Antibody Fv designs against Clostridium botulinum trigger factor

The target is the FKBP-type PPIase domain of trigger factor from Clostridium botulinum.

Target sequence: GNIAIIDFKGFVDGEAFEGGEGTDYPLEIGSGTFIDNFEEQLVGLAIGDKKEVNVTFPENYGKEELNAKPAMFEVTVKGIKVKELP

Starting Fv, numbered sequentially along each chain: VH: EVQLVESGGGLVQPGGSLRLSCAASGFNFSLFYMNWVRQAPGKGLEWVGEIELDLNDYTTHYAESVKGRFTISRDDSKNSLYLQMNSLKTEDTAVYYCARFLKNGILEGGEPELQDPWGQGTTVTVSS VL: DIVMTQTPLSLSVTPGQPASISCKSSQSLVDSSTLNLLNWVLQKPGQSPQRLIYEAKYRDSGVPDRFSGSGSGTDFTLKISRVEAEDVGVYYCMQSLEPSTFGQGTKLEIK

The predicted pose of the binder on its target:
Amino acid sequence: GNIAIIDFKGFVDGEAFEGGEGTDYPLEIGSGTFIDNFEEQLVGLAIGDKKEVNVTFPENYGKEELNAKPAMFEVTVKGIKVKELP
Amino acid sequence: EVQLVESGGGLVQPGGSLRLSCAASGFNFSLFYMNWVRQAPGKGLEWVGEIELDLNDYTTHYAESVKGRFTISRDDSKNSLYLQMNSLKTEDTAVYYCARFLKNGILEGGEPELQDPWGQGTTVTVSS
Amino acid sequence: DIVMTQTPLSLSVTPGQPASISCKSSQSLVDSSTLNLLNWVLQKPGQSPQRLIYEAKYRDSGVPDRFSGSGSGTDFTLKISRVEAEDVGVYYCMQSLEPSTFGQGTKLEIK
Repeated sequence: GNIAIIDFKGFVDGEAFEGGEGTDYPLEIGSGTFIDNFEEQLVGLAIGDKKEVNVTFPENYGKEELNAKPAMFEVTVKGIKVKELP
Repeated sequence: EVQLVESGGGLVQPGGSLRLSCAASGFNFSLFYMNWVRQAPGKGLEWVGEIELDLNDYTTHYAESVKGRFTISRDDSKNSLYLQMNSLKTEDTAVYYCARFLKNGILEGGEPELQDPWGQGTTVTVSS
Repeated sequence: DIVMTQTPLSLSVTPGQPASISCKSSQSLVDSSTLNLLNWVLQKPGQSPQRLIYEAKYRDSGVPDRFSGSGSGTDFTLKISRVEAEDVGVYYCMQSLEPSTFGQGTKLEIK
């Protein structure tokens, strides 16, 4: 996959949480790096697009306040880089 | 399970060269900055350098004490990290560890399983 | 570079008693996502370092709950509520905001 450069801000129970915000973060679509189906929800977005991404943290995420919690992330696509084939 | 295994240490004379390797498994190696850290006998931990991702053109950063003499590289297709050490000095004698240092926990999708994210180390002895 | 300063550099503790280690950084360790990028690492005698605490306050998997981390910005603390014999070793704070740097280490011994 392509690499999306995103800004994001996450909310649990309507409140922003520590570590839930980032700017200019590079995310490879299909890498499985982000939780749940976060990356799949970015497929088809263009530069400048915004989306509310709804996901659920895994039960064993490792941060007790977030384990198994539904979250909404406000995502802005800032850039898209196409990964060159070898 | 996350594993990092260093190799390539040994005895070398001052002015010599040595190449260390680190084999990584249990995580997507290509998505993480990788680091070398060393520990001289009886001393604390000293960061040696880091290498960034393919996205960042594999940019490297070094401690001043090794700059110009050491070169970090990686091969993402082999899940391998390397440290080329040239112009070695007796003060470079240490156990060398490779390590993964997380920059932002949310970036991981979930925390990687806590296994020893440091390797067991490989010993470099620089002695006449 | 971010300078990390630990105090004390050595602790001698009776088993069952608490211990506390301070770490101060020369600049804020808060990143753009509001996380404090401060880790606590333990090196037991004869072993490789192992991370205990990440992001200032979260315990890694398998770390007993008698270990806790706190603090923000430039001031951080690791506490052990009841020291046990297996806790001996050298404790380092380490920042991962910029190219990583370590504190000097705090050697914990049992009286």

All structures and effects described here are computed predictions, not measurements.

1. VH Ile106Val shortens a CDR-H3 side chain that rests against target Phe8, Gly19, Phe57 and Tyr61. Predicted binding is essentially unchanged, and the parent sequence keeps isoleucine. Valine touches target Phe17, Gly19 and Phe57, and the backbones of VH Gly105 and Val106 hydrogen-bond to target Tyr61, which may offset the lost packing on Phe8 and Tyr61.

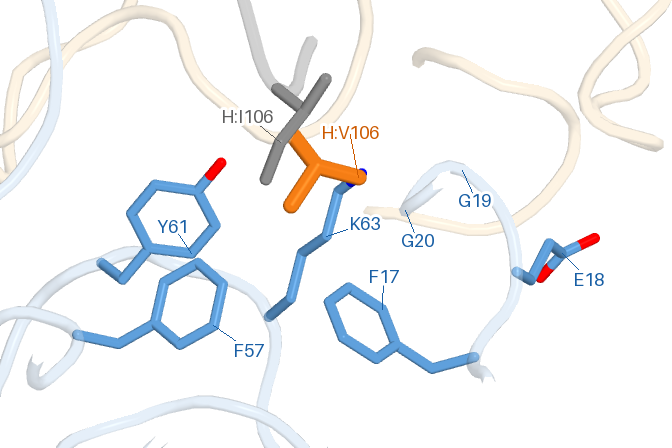
VH Ile106Val, with the old side chain gray, the new one orange and target residues, including Phe17, Phe57 and Tyr61, blue. Only one of the repeated predictions is pictured each time, with dashes for its possible hydrogen bonds; the description keeps to bonds found in a majority of the models.

2. VL Glu55Leu replaces a CDR-H3-independent salt-bridge partner of target Lys63, located in CDR-L2. Predicted affinity falls sharply. No reliable pose emerges, so the new contacts are unknown, but leucine cannot pair with the lysine's charge, which probably accounts for the loss.

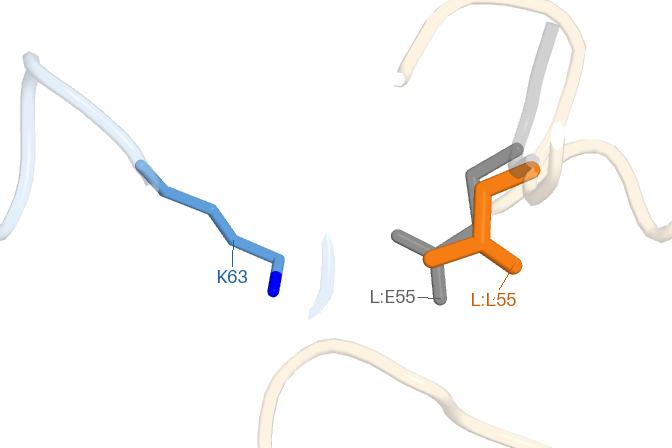
VL Glu55Leu and target Lys63.

3. VH Ser30Glu adds a charge in CDR-H1, where serine has no steady contact with the target. The design ranks far higher and becomes the parent sequence. Glutamate forms a salt bridge with target Lys83, apparently outweighing its closeness to target Glu28. Other gains may contribute: VH Leu31 meets target Leu27, and VH Asn104 and the VH Leu107 backbone hydrogen-bond to the target backbone at Gly19 and Ile35, respectively.

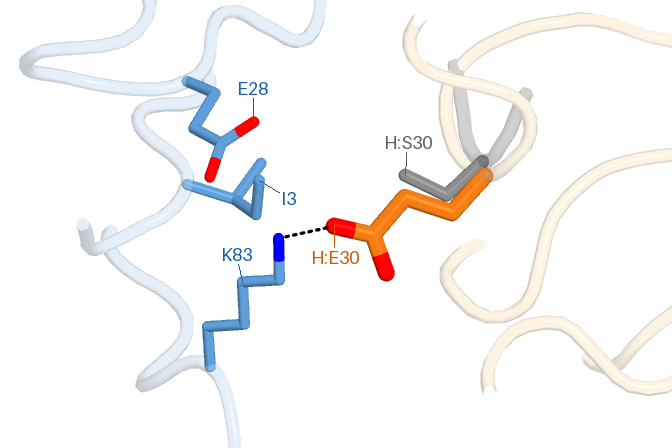
VH Ser30Glu near target Ile3, Glu28 and Lys83, with the old binder laid onto the new pose.

4. VH Asn104Asp alters the CDR-H3 amide that bonds to the backbone of target Gly19. Predicted binding is reduced. Aspartate finds no stable partner, and VH Leu31 leaves target Leu27. The position probably needs a hydrogen-bond donor, which a carboxylate lacks.

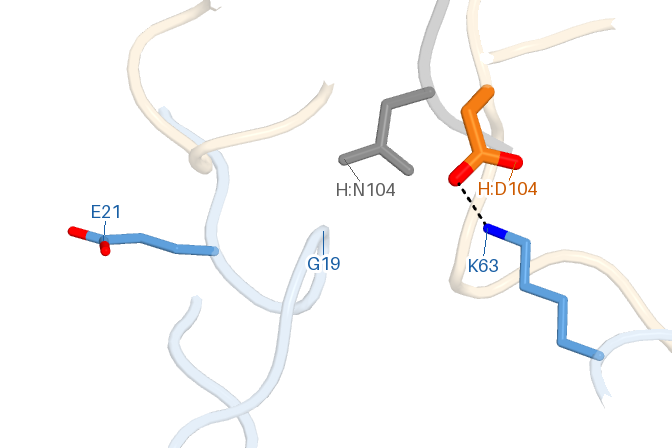
VH Asn104Asp with target Gly19, Glu21 and Lys63.

5. VL Lys57Glu reverses the charge of a CDR-L2 residue salt-bridged to target Glu18. The design is predicted to bind more weakly. Acid now sits beside acid, so repulsion likely replaces attraction.

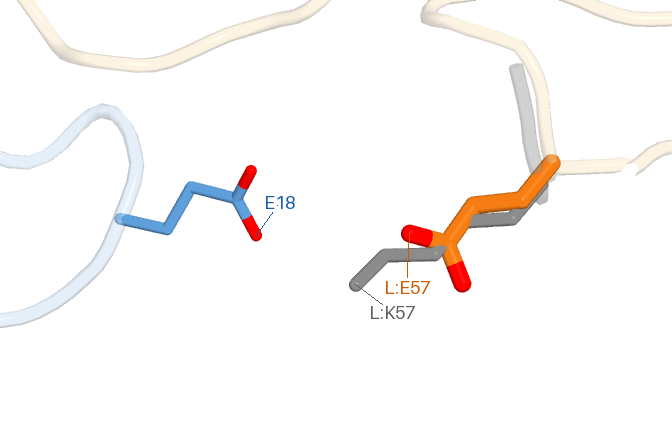
VL Lys57Glu and target Glu18.

6. VH Ile106Val is made again, now alongside VH Glu30, where isoleucine contacts target Phe8, Phe17, Gly19, Phe57 and Tyr61. Predicted affinity falls. Valine keeps the backbone bond to target Tyr61 but loses packing against it and Phe8, while VH Leu31 and Asn104 also lose contacts. This parent already has the Phe17 contact and Tyr61 bond that valine gains in design 1, so there may be nothing left to compensate.

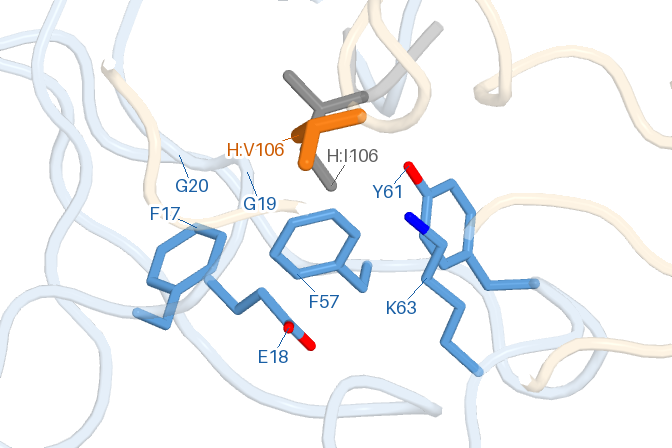
VH Ile106Val among target Phe17, Gly19, Phe57 and Tyr61.

7. VL Tyr54Phe removes the hydroxyl from a framework residue lying against target Lys63. The design ranks much lower. Phenylalanine only grazes the lysine, and VH Leu31, Asn104 and Ile106 lose contact with target Ile3, Gly19 and Phe8, respectively. The hydroxyl may help position the Fv, though the contacts do not show how.

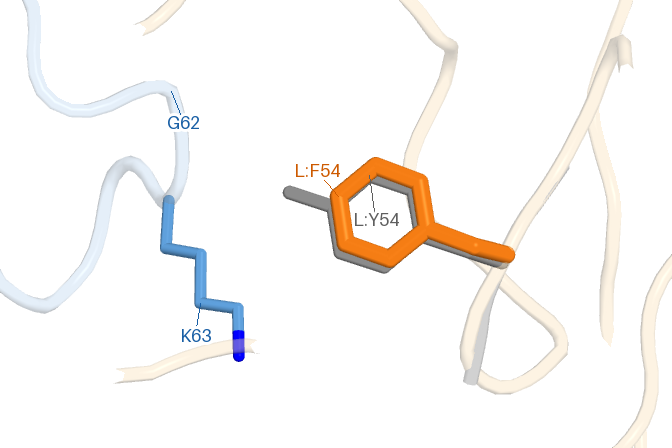
VL Tyr54Phe beside target Gly62 and Lys63.

8. VH Glu30Arg reverses the charge that pairs with target Lys83 and lies near target Glu28. Predicted binding is greatly reduced. Arginine forms its own salt bridge, to target Glu28, but VH Leu107 loses target Ile35 and Phe73, and VH Leu31 loses target Leu27. Switching partners seems to draw the binder into a poorer fit.

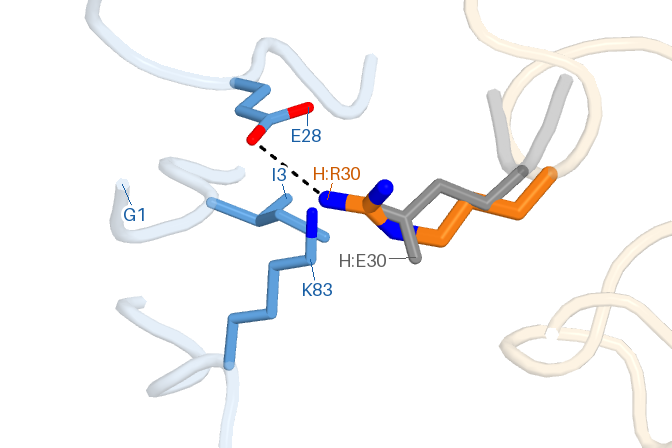
VH Glu30Arg with target Ile3, Glu28 and Lys83.

9. VL Lys57Asn puts a neutral amide in place of the lysine paired with target Glu18. The replacement is predicted to impair binding. Asparagine makes no lasting contact, suggesting that losing touch with Glu18 is costly even without repulsion.

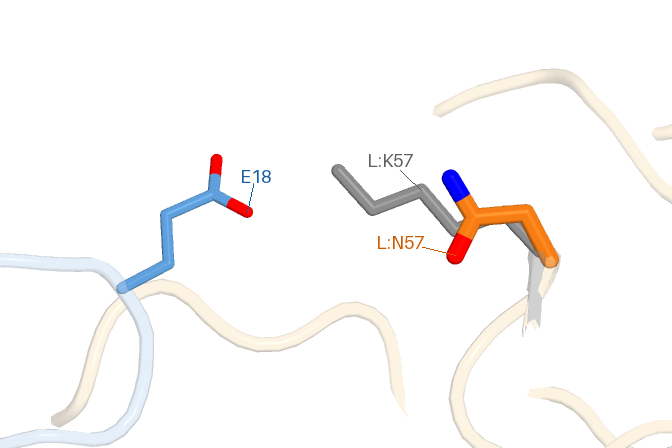
VL Lys57Asn and target Glu18.

10. VL Tyr58Asp replaces a CDR-L2 tyrosine that lies against target Lys63 and Glu65 and hydrogen-bonds to the latter. Predicted affinity falls. Aspartate scarcely reaches Lys63, and VH Ile106 loses target Phe57. New contacts of VH Glu30 and Leu55 with target Ile3 and Ile5 apparently cannot make up for the missing ring.

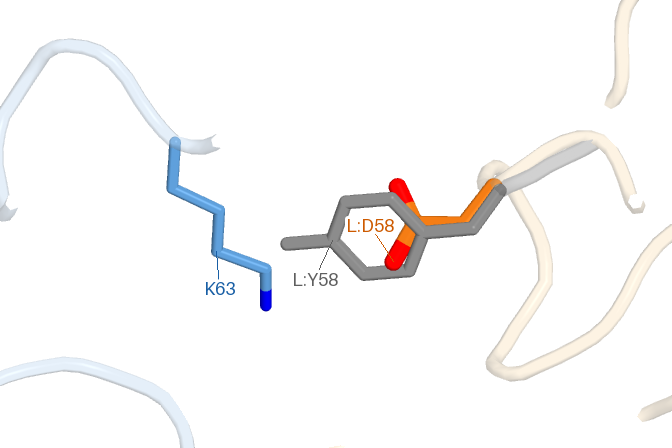
VL Tyr58Asp near target Lys63, with the old binder laid onto the new pose.

11. VH Glu108Phe changes a CDR-H3 residue that hydrogen-bonds to target Tyr25 and touches target Phe34. Predicted binding is improved, and the replacement joins the parent sequence. The ring packs against target Thr33 and Phe34, and VH Glu113 also reaches Thr33, although VH Leu31 loses target Leu27. Nonpolar packing appears to be worth more here than the hydrogen bond.

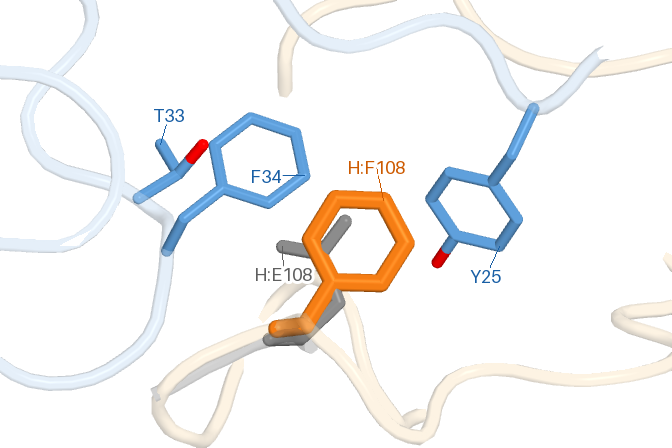
VH Glu108Phe with target Tyr25, Thr33 and Phe34.

12. VH Leu55Trp enlarges a CDR-H2 residue that, in this parent, only brushes target Ile5 and Pro26. The design ranks about the same, so leucine stays. Tryptophan covers target Ile3, Ile5, Pro26 and Lys81, and the contacts do not explain why this brings no benefit.

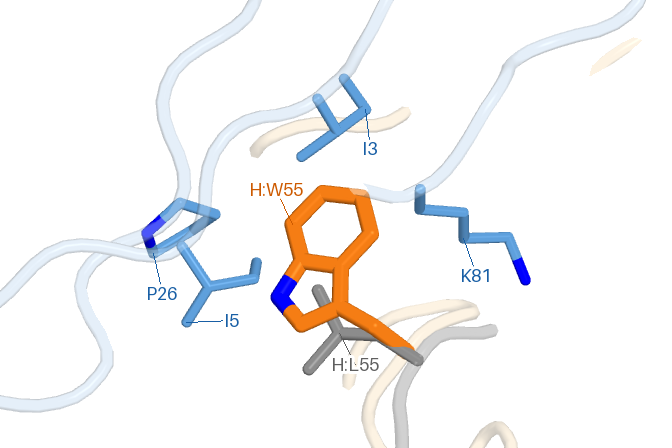
VH Leu55Trp with target Ile3, Ile5, Pro26 and Lys81.

13. VH Leu107Asn puts a polar group in CDR-H3, where leucine sits among target Phe8, Tyr25, Phe34, Phe38 and Phe73 and shares a backbone hydrogen bond with target Ile35. Predicted affinity falls steeply. Asparagine only skims target Tyr25 and Tyr61, and the loop's contacts rearrange, with VH Asn104 losing target Gly19 and VH Ile106 losing target Tyr61. The aromatic pocket probably offers an amide nothing in return for shedding its water.

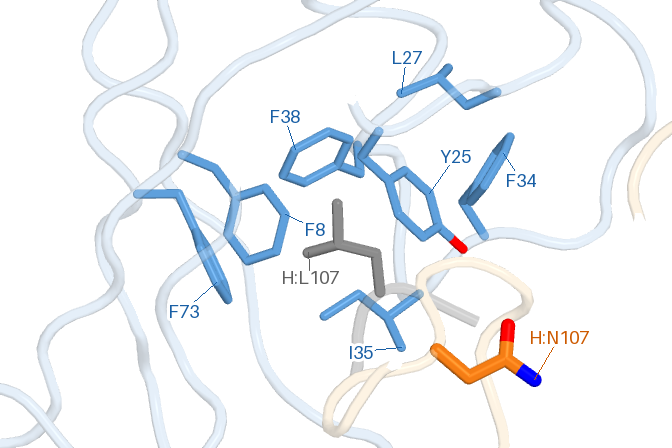
VH Leu107Asn with target Phe8, Tyr25, Phe34, Ile35, Phe38 and Phe73.

14. VH Leu114Lys replaces a CDR-H3 residue in marginal contact with target Tyr61. This design is predicted to bind more tightly and becomes the parent sequence. Lysine hydrogen-bonds to the Tyr61 backbone, plausibly because it has the reach and the donor group that leucine lacks. VH Glu30 also no longer sits close to target Glu28, which may help.

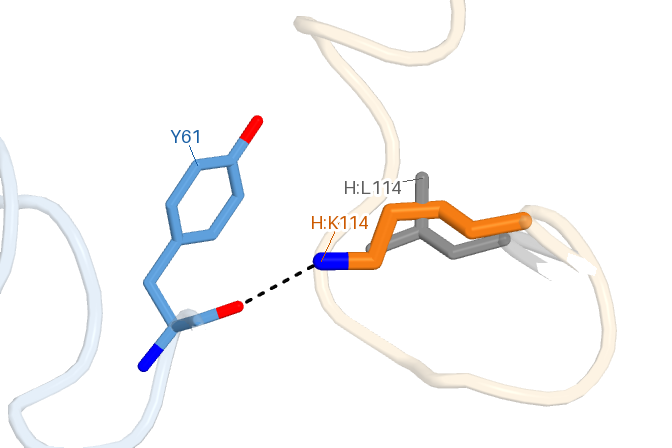
VH Leu114Lys and target Tyr61.

15. VH Phe108Glu restores glutamate in place of the ring on target Thr33 and Phe34. The design ranks lower. The hydrogen bond to target Tyr25 returns and the Phe34 contact remains, but Thr33 packing is lost, supporting the reading of design 11.

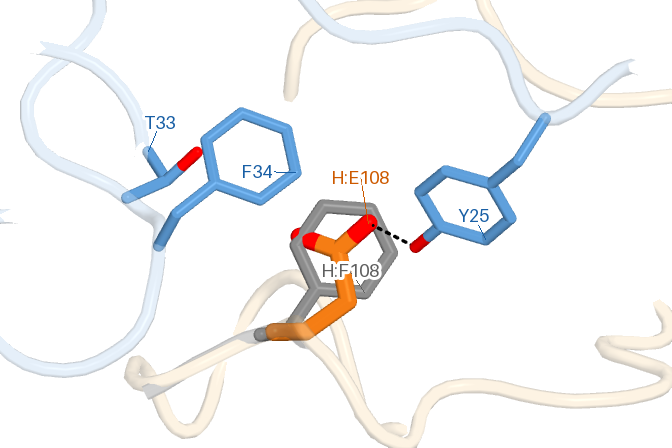
VH Phe108Glu with target Tyr25, Thr33 and Phe34.

16. VL Lys57His exchanges the lysine bridged to target Glu18 for an imidazole. Predicted binding is about unchanged, and lysine is retained. Histidine makes only slight contact with Glu18, so a full salt bridge seems dispensable. A weak polar attraction may be enough to distinguish it from asparagine and glutamate.

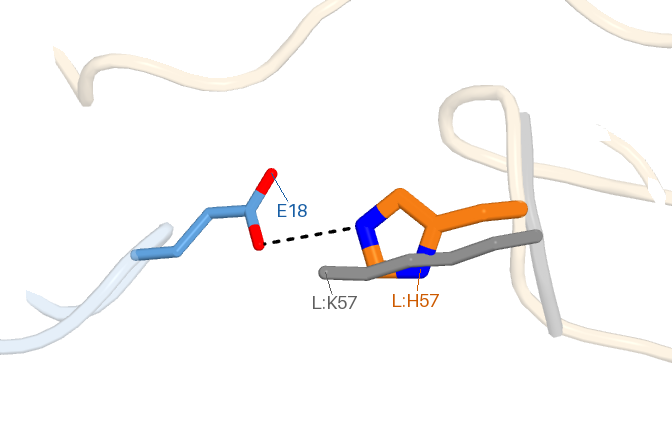
VL Lys57His and target Glu18.

17. VL Thr34Arg lengthens a CDR-L1 residue that lightly touches target Glu18 and Gly19. Predicted affinity stays about level, and the parent sequence keeps threonine. Arginine hydrogen-bonds to the target backbone at Ala16 and Phe17 and lies along Phe17 and Glu18. The cost of immobilizing and desolvating a long, charged side chain may cancel these gains.

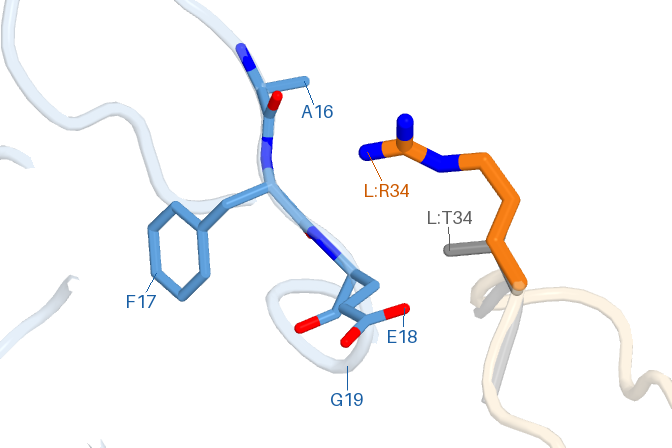
VL Thr34Arg with target Ala16, Phe17, Glu18 and Gly19.

The best sequence overall is design 14, which carries VH Ser30Glu/Glu108Phe/Leu114Lys. It ranks far higher than the starting Fv, and its interface is predicted with confidence.

Final Fv: VH: EVQLVESGGGLVQPGGSLRLSCAASGFNFELFYMNWVRQAPGKGLEWVGEIELDLNDYTTHYAESVKGRFTISRDDSKNSLYLQMNSLKTEDTAVYYCARFLKNGILFGGEPEKQDPWGQGTTVTVSS VL: DIVMTQTPLSLSVTPGQPASISCKSSQSLVDSSTLNLLNWVLQKPGQSPQRLIYEAKYRDSGVPDRFSGSGSGTDFTLKISRVEAEDVGVYYCMQSLEPSTFGQGTKLEIK

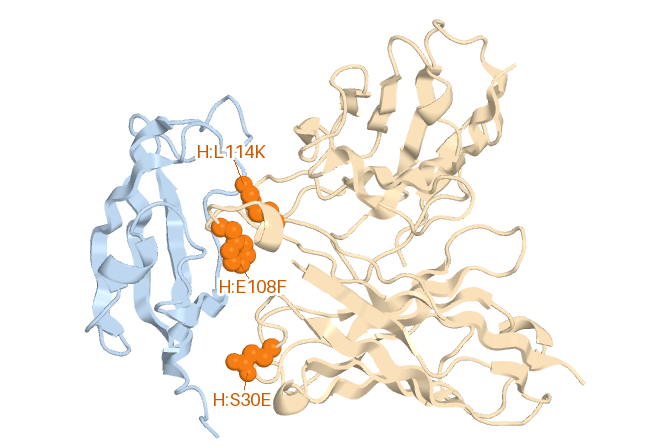
The final complex, with the target pale blue, the binder pale orange and the side chains of VH Ser30Glu/Glu108Phe/Leu114Lys as orange spheres.

Against this target, the predictions favor a hydrophobic stretch in CDR-H3. VH Leu107 fills the aromatic pocket, VH Ile106 reaches target Phe8, Phe57 and Tyr61, and VH Phe108 covers target Thr33 and Phe34. Hydrogen-bond donors are preferred on either side, with VH Asn104 and Lys114 engaging the target backbone.

Around this core, they favor an acid at VH 30, although its bridge to target Lys83 is not among the final model's steady contacts. Target Lys63 is best met by an acid at VL 55 and tyrosines at VL 54 and 58, and target Glu18 by lysine or histidine at VL 57.

Larger side chains at VH 55 or VL 34 add contacts without improving predicted binding. The replacements to avoid, by these predictions, are those that shorten VH 106, make VH 107 polar, put an acid at VH 104 or 108, reverse the charge at VH 30, put glutamate or asparagine at VL 57, or strip the acid or tyrosines from around target Lys63.